Design review of a minibinder against ComK

The target was the ComK protein from Eubacteriales.

Target sequence: MLILENKKSASSFFAYGLTPIDIVAPHPGGGCDIVMGQQVYHDPASAPGTFMESLCLKNGTTLEGSYASSGYLLEGSYKRPIYIGGSCNQIFIPTSSPKDDHCTWLSLNYCLKAPLEAYNNLGYRKISARCWQKHVSDGIRLQYAIFRQKERTDEHVENFN

Starting binder sequence: MSKLLREFLRAFDRRFEEALKNNAPEIERLRERGGDDDDDAADDFIESLMFVHYVKLWRQFYQ

A model of the two together, with the target as the first chain:
Amino acid sequence: MLILENKKSASSFFAYGLTPIDIVAPHPGGGCDIVMGQQVYHDPASAPGTFMESLCLKNGTTLEGSYASSGYLLEGSYKRPIYIGGSCNQIFIPTSSPKDDHCTWLSLNYCLKAPLEAYNNLGYRKISARCWQKHVSDGIRLQYAIFRQKERTDEHVENFN
Amino acid sequence: MSKLLREFLRAFDRRFEEALKNNAPEIERLRERGGDDDDDAADDFIESLMFVHYVKLWRQFYQ
Repeated sequence: MLILENKKSASSFFAYGLTPIDIVAPHPGGGCDIVMGQQVYHDPASAPGTFMESLCLKNGTTLEGSYASSGYLLEGSYKRPIYIGGSCNQIFIPTSSPKDDHCTWLSLNYCLKAPLEAYNNLGYRKISARCWQKHVSDGIRLQYAIFRQKERTDEHVENFN
Repeated sequence: MSKLLREFLRAFDRRFEEALKNNAPEIERLRERGGDDDDDAADDFIESLMFVHYVKLWRQFYQ
């Protein structure tokens, strides 16, 4: 019974972990919306923060651990993005406090492909142009930092020592 | 890391370096005028250059 509920929740997150997630936002009736391209899933049981925690756990980390890791790479920015590896392999940007269970999370890939106006027309919490640029810039810096770390590792392996 | 992402990020490095060179006089001017405790004017400008060029190049690569 508890095992069945955990399997159902994990099965849902696993399925979404293989498909790129664009947005995780509060649903007005409770729970969250998970936006993936043209599709929107409703998870009535999980607020956005709870969904993000489950996504992190399924990919070998915790939300707290991912946030601490990005703090090291970005030298301690407040409201900073996180990277979730594994099959998810996405950067997520919190639009308010990441400790707020009702925070809307945006993937960096979504922010790079969609203009702010497209997001603001979806009916979720609106974002000012200044905040959008700051949020996306933080995501860009995290992506760049991760890339540089992987380049250093690849260079060491190539040198055969 | 994907091959396309690696190519994108290396192209961005070149584009951003050019943007910094092309805007070096403005960046220096902003640093020289920074006398307030909040001396982020030049850093904010550089961040704006990064944002504009990263987004523009990303859309060229992925659209």

All structures and outcomes were computed rather than measured, so each effect on binding is a prediction.

Trial 1 tested F51Q, and the prediction was, in summary, a setback. Phe51, on binder helix 2, had rested against the target's Gln133 and Val136. Glutamine kept those neighbors, reached target Ile140 and hydrogen bonded to target Ser137, while binder Arg6 lost its salt bridge to target Asp154. The new hydrogen bond apparently did not repay the loss of a large nonpolar ring, and Phe51 stayed.

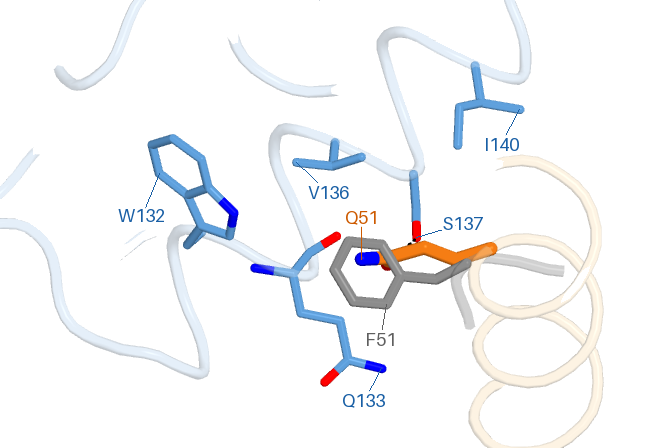
F51Q near target Gln133, Val136, Ser137 and Ile140, with the old side chain gray, the new one orange and target residues blue. Throughout, dashed lines are the polar contacts of just the one model drawn; the text follows the consensus of the predictions, so the two can differ.

In trial 2, with Y54F in place, predicted binding was far weaker than for the parent sequence, the best design so far. Binder Tyr54, on helix 2, had lain against target Leu112 and Ile140 and hydrogen bonded to target Gln143. The variant could not be placed reliably on the target. Since phenylalanine lacks only the hydroxyl, that hydrogen bond was probably important.

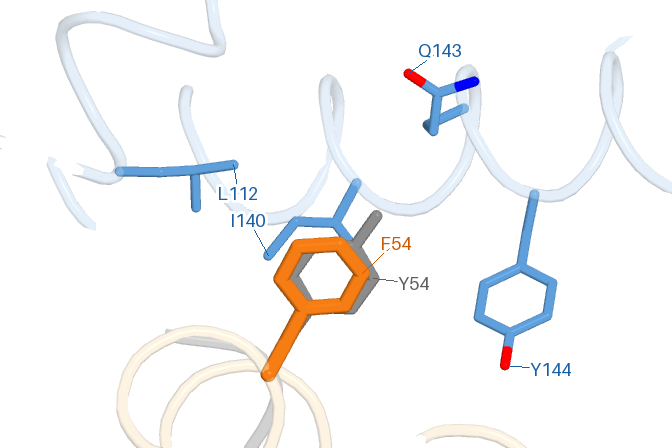
Y54F beside target Leu112, Ile140 and Gln143.

Trial 3 modeled R59F, which appeared to impair binding severely. Arg59, late in binder helix 2, had hydrogen bonded to the backbone of target Leu112. A phenyl ring cannot donate such a bond, which may be why no dependable complex emerged.

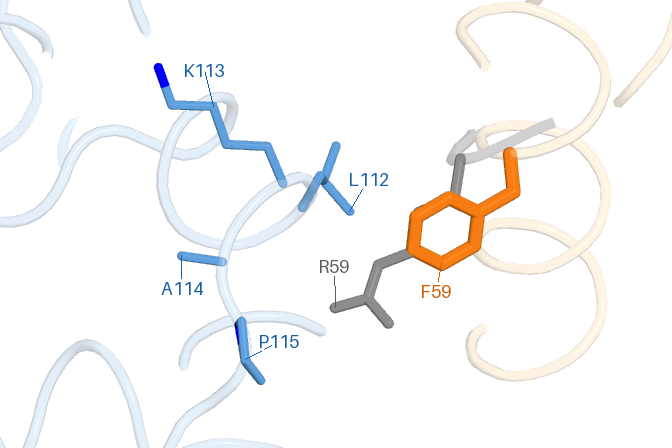
R59F beside target Leu112, Lys113, Ala114 and Pro115.

In trial 4, V55T was predicted to be beneficial for binding relative to the parent sequence. Val55, on binder helix 2, had only grazed target Leu112, and the similarly sized but more polar threonine grazed both it and target Ile140. Elsewhere, binder Met1, Leu5 and Leu9 gained contact with target Glu151, Phe147 and Tyr144, respectively, while the losses included binder Arg10's salt bridge to Glu151. The local contacts did not explain the gain, though better seating of helix 1 may have contributed. V55T was carried forward.

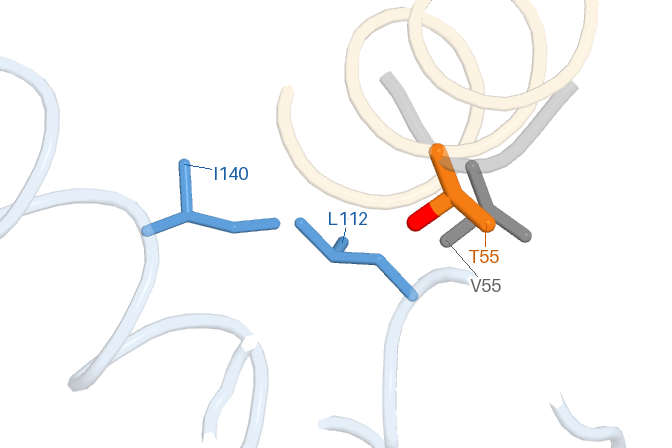
V55T beside target Leu112 and Ile140.

Trial 5 was W58I, and its predicted outcome was a large loss of affinity. Trp58, on binder helix 2, had covered target Leu112 and Gln143, and with isoleucine no credible binding arrangement was found. A short branched side chain presumably could not span the surface reached by the broad indole ring.

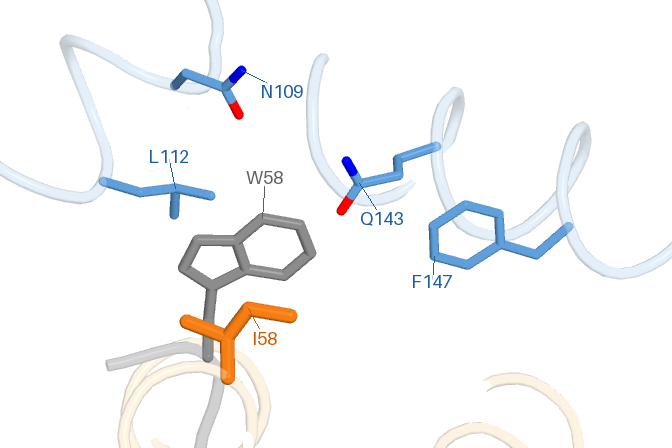
W58I beside target Asn109, Leu112 and Gln143.

In trial 6, E47K was expected to weaken the complex. Glu47, on binder helix 2, had formed salt bridges with target Lys134 and Arg141, although it also sat near the target's acidic Asp138. Lysine gave up those bridges and put a positive charge beside Arg141. Pairing with the basic residues seemed to matter more than escaping Asp138.

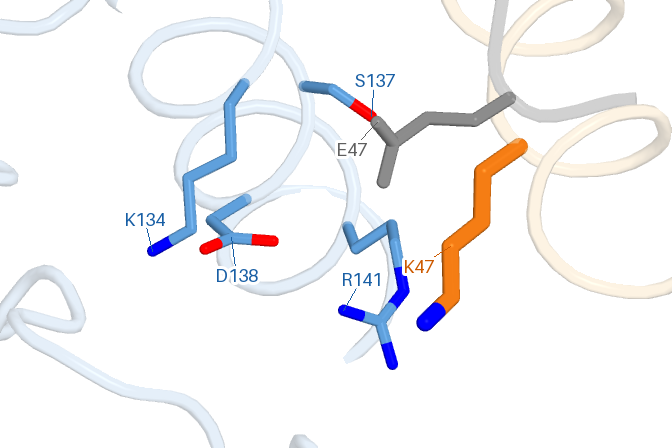
E47K among target Lys134, Ser137, Asp138 and Arg141.

Trial 7 combined M1L, L5Q and Y62F, which amounted to a predicted improvement. At the binder's N-terminus, Leu1 kept methionine's contacts with target Lys150 and Glu151 and its backbone hydrogen bond to target Asp154, and added target Phe147. Binder Gln5 leaned on Phe147 as leucine had, and binder position 62 had no lasting target contact with either residue. Binder Phe8 also met Phe147, binder Asp44 paired with target Lys134, and binder Thr55 settled against target Leu112. Fuller burial of Phe147 was a plausible cause, but no single substitution could be credited. All three entered the parent sequence.

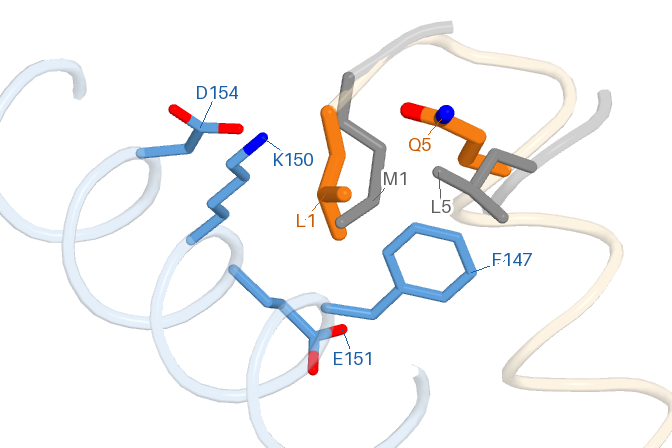
M1L and L5Q beside target Phe147, Lys150, Glu151 and Asp154.

With Q5M, D44N and Y54M in place in trial 8, modeled binding was far weaker than for the parent sequence. Binder Gln5 had touched target Phe147, and Asp44, on binder helix 2, had formed salt bridges with target Arg130 and Lys134. The variant, whose position on the target was uncertain, lacked that charge as well as the ring and hydroxyl of binder Tyr54. Trial 2 made the tyrosine a suspect, but the effects were not separated.

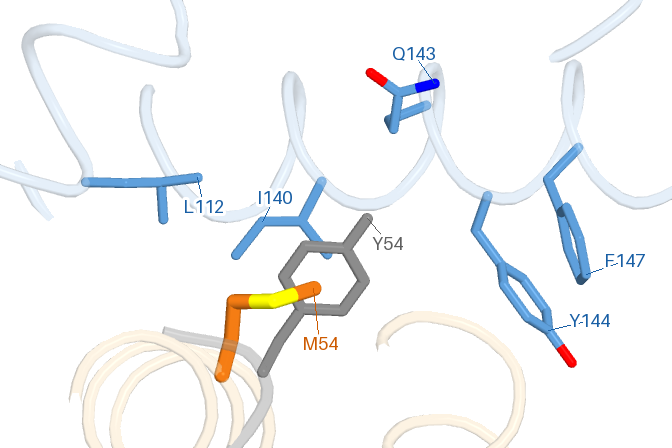
Y54M beside target Leu112, Ile140 and Gln143.

What was modeled in trial 9 was M50L, and it appeared to leave binding essentially unaffected. Met50, on binder helix 2, had lain across target Ser137, Ile140 and Arg141. Leucine lost only Ser137, suggesting that another aliphatic side chain of similar size could do the job. The parent sequence kept methionine.

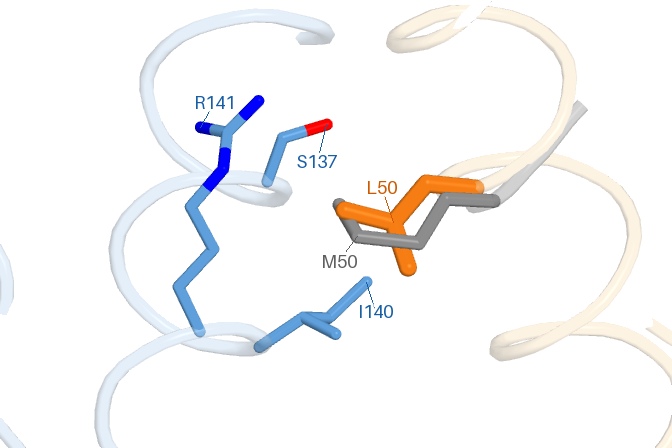
M50L beside target Ser137, Ile140 and Arg141.

In trial 10, L1K, Q5Y and Q63H together were predicted to be detrimental to binding. Binder Lys1 held none of leucine's contacts, and His63, at the binder's other end, lost glutamine's contact with target Lys113. Binder Tyr5 still met target Phe147, but binder Phe8 no longer did. Loosening at both ends could account for the result, without singling out a substitution.

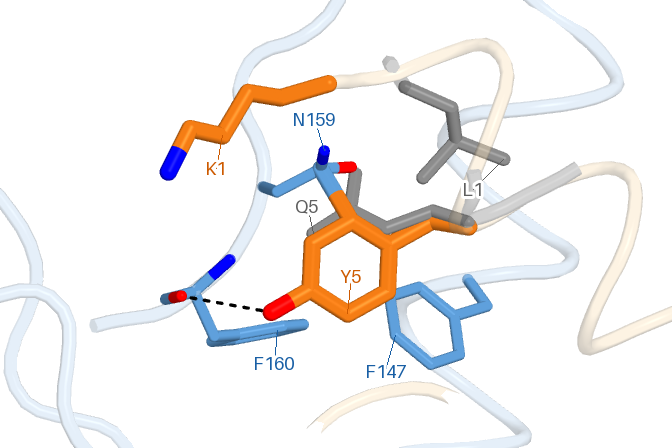
L1K and Q5Y with target Phe147, Asn159 and Phe160, the old binder overlaid on the new pose.

For trial 11, with Q5V, D13V and W58G, the predicted outcome was a steep loss of affinity. On binder helix 1, Gln5 had touched target Phe147, and Asp13 had made a hydrogen bond to target Tyr144 and a salt bridge to target Arg148. Binder Trp58 had covered target Asn109 and Leu112. No trustworthy structure of the complex resulted. Replacing the indole with glycine, which also tends to destabilize helices, was a likely contributor given trial 5.

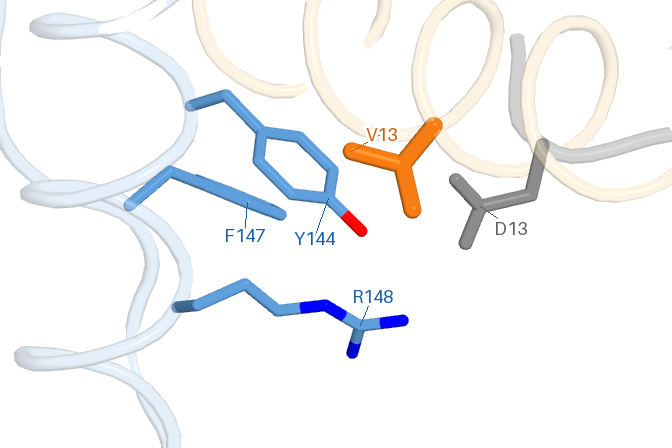
D13V beside target Tyr144, Phe147 and Arg148.

In trial 12, F51Y was expected to leave the strength of the complex about unchanged. Binder Tyr51 sat against target Gln133 and Val136 just as phenylalanine had, with small gains and losses elsewhere. Set beside F51Q, this suggested that the ring mattered and an added hydroxyl was tolerated. Phe51 was retained.

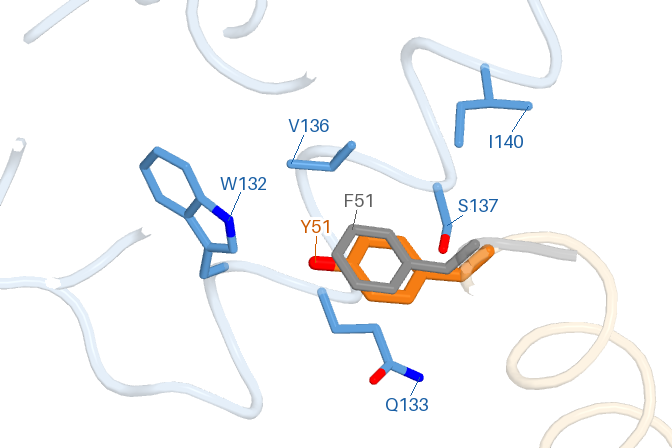
F51Y beside target Trp132, Gln133 and Val136.

Trial 13 brought together F8V, D44A and F51I, in sum a major predicted setback. Binder Val8 did not reach target Phe147 as phenylalanine had. Binder Ala44 lost the salt bridges to target Arg130 and Lys134, making a backbone hydrogen bond to target Gln133 instead. Binder Ile51 added target Ser137 and Ile140 to the ring's former neighbors, yet binder Glu47 lost its bridge to target Arg141 and binder Tyr54 its bond to target Gln143. The new contacts apparently could not replace those lost, though the blame could not be divided.

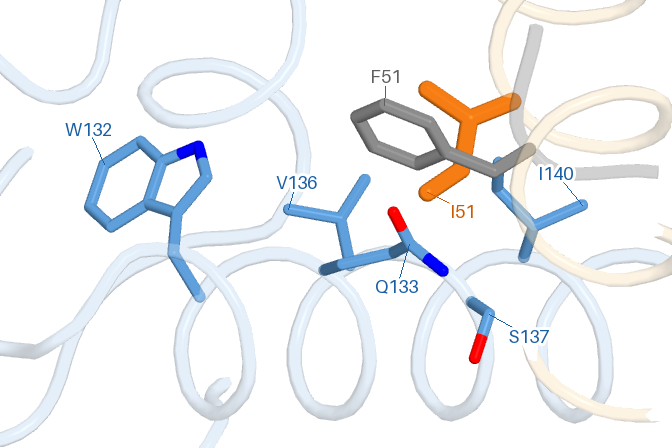
F51I beside target Gln133, Val136, Ser137 and Ile140.

With E47Q, H53E and F61Y in place in trial 14, computed binding was weaker than for the parent sequence. Binder positions 53 and 61 had no persistent target contact before or after. Binder Gln47 still touched target Ser137 but lacked the salt bridges to target Lys134 and Arg141, and binder Asp44 also lost its bridge to Lys134. The missing charge was the simplest explanation, although E47Q was not tested alone.

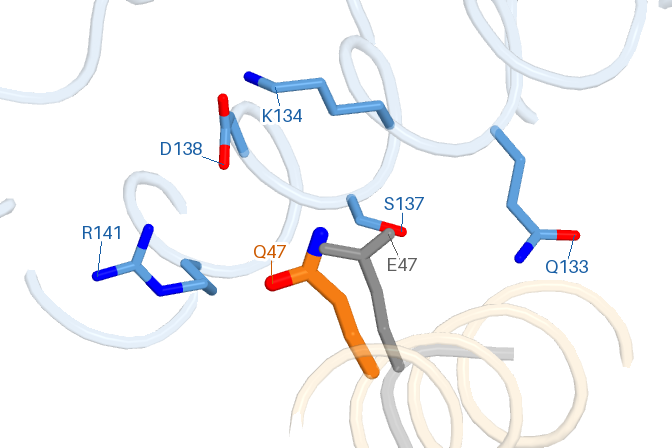
E47Q beside target Lys134, Ser137 and Arg141.

Trial 15 modeled Q5A, D13V and D44S, which appeared to impair binding. Binder Ala5 lost contact with target Phe147, and binder Ser44 with target Arg130 and Lys134. Binder Val13 exchanged aspartate's polar bonds for packing against target Tyr144, Phe147 and Arg148. The binder shifted, making new contacts along helix 1 while its Leu1 lost its packing. Because D13V still allowed a defined complex here, it probably did not explain trial 11 by itself.

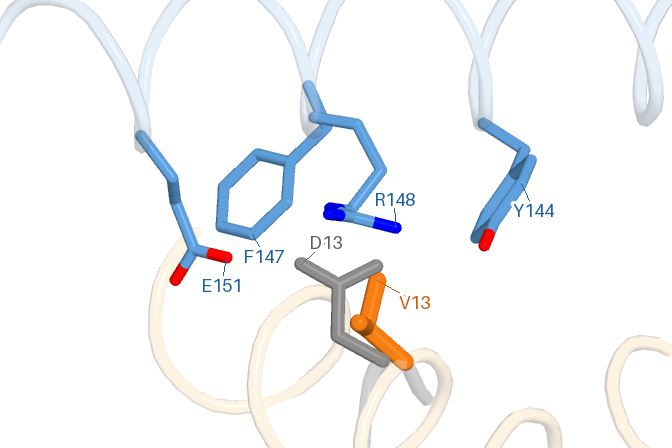
D13V with target Tyr144, Phe147, Arg148 and Glu151, the old binder overlaid on the new pose.

In trial 16, E47Y was predicted to be highly detrimental relative to the parent sequence. Binder Tyr47 lay against target Arg141, but glutamate's salt bridges were gone. Binder Asp44 lost its bridge to target Lys134, binder Met50 its contact with target Ser137, and binder Tyr54 its bond to target Gln143. The bulky neutral ring seemed to unsettle its neighbors as well as removing a charge.

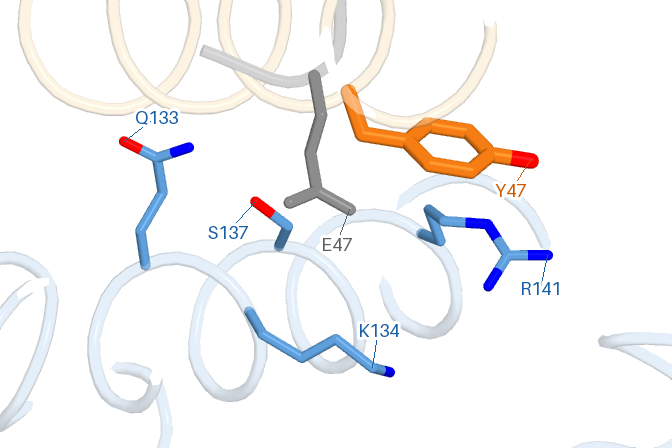
E47Y beside target Gln133, Lys134, Ser137 and Arg141.

Trial 17 was E47F, and the predicted outcome was a large loss of affinity. Binder Phe47 likewise traded the salt bridges for packing against target Arg141, and the same links from binder Asp44 and Met50 disappeared. Every replacement at position 47 had removed the negative charge and fared worse, the aromatic ones most of all, so this site probably wanted an acid and little bulk.

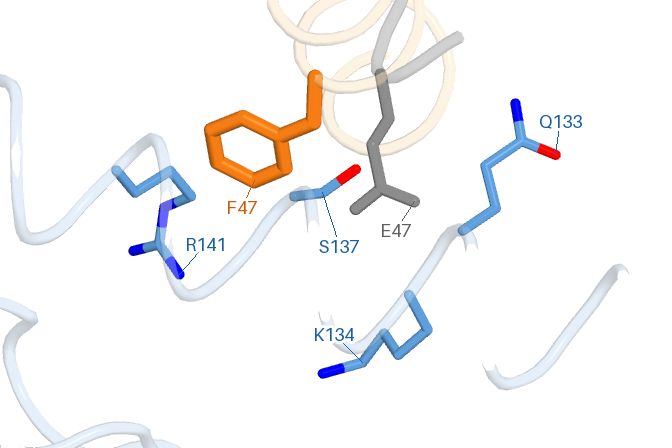
E47F beside target Gln133, Lys134, Ser137 and Arg141.

The best design came from trial 7 and carried M1L, L5Q, V55T and Y62F. It was predicted to bind far better than the starting binder, and its interface was modeled with confidence.

Final binder sequence: LSKLQREFLRAFDRRFEEALKNNAPEIERLRERGGDDDDDAADDFIESLMFVHYTKLWRQFFQ

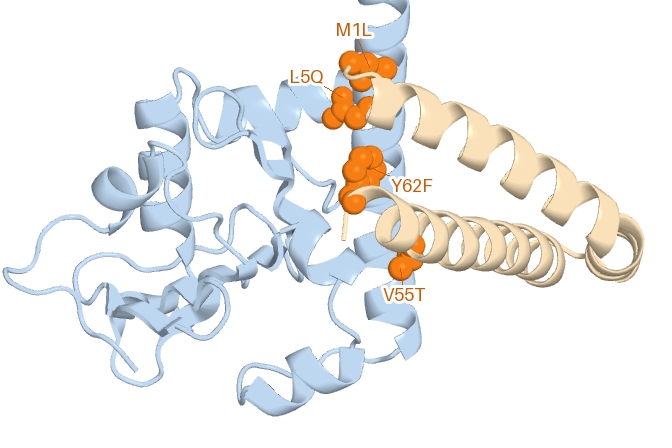
The whole final complex, with the target pale blue, the binder pale orange and side chains that differ from the start as orange spheres.

The predictions favored a binder anchored through helix 2. They called for tyrosine at position 54, with its ring on target Leu112 and Ile140 and its hydroxyl at target Gln143, tryptophan at 58 over target Asn109 and Leu112, and arginine at 59 to reach the Leu112 backbone. The target's basic patch of Arg130, Lys134 and Arg141 was best met by binder Glu47 and, on evidence from combined substitutions only, binder Asp44. Binder position 51 accepted phenylalanine or tyrosine, position 50 accepted methionine or leucine, and position 55 did better with threonine than with valine.

At the binder's N-terminus and helix 1, the models favored surrounding target Phe147 with binder Leu1, Gln5, Phe8 and Leu9, with binder Asp13 bonded to target Tyr144 and Arg148, although none of these positions was tested alone. The predictions argued against shrinking the aromatic anchors, removing the hydroxyl of binder Tyr54, putting glutamine at 51 or phenylalanine at 59, and replacing the acids that faced the basic patch with neutral, positive or, above all, aromatic side chains.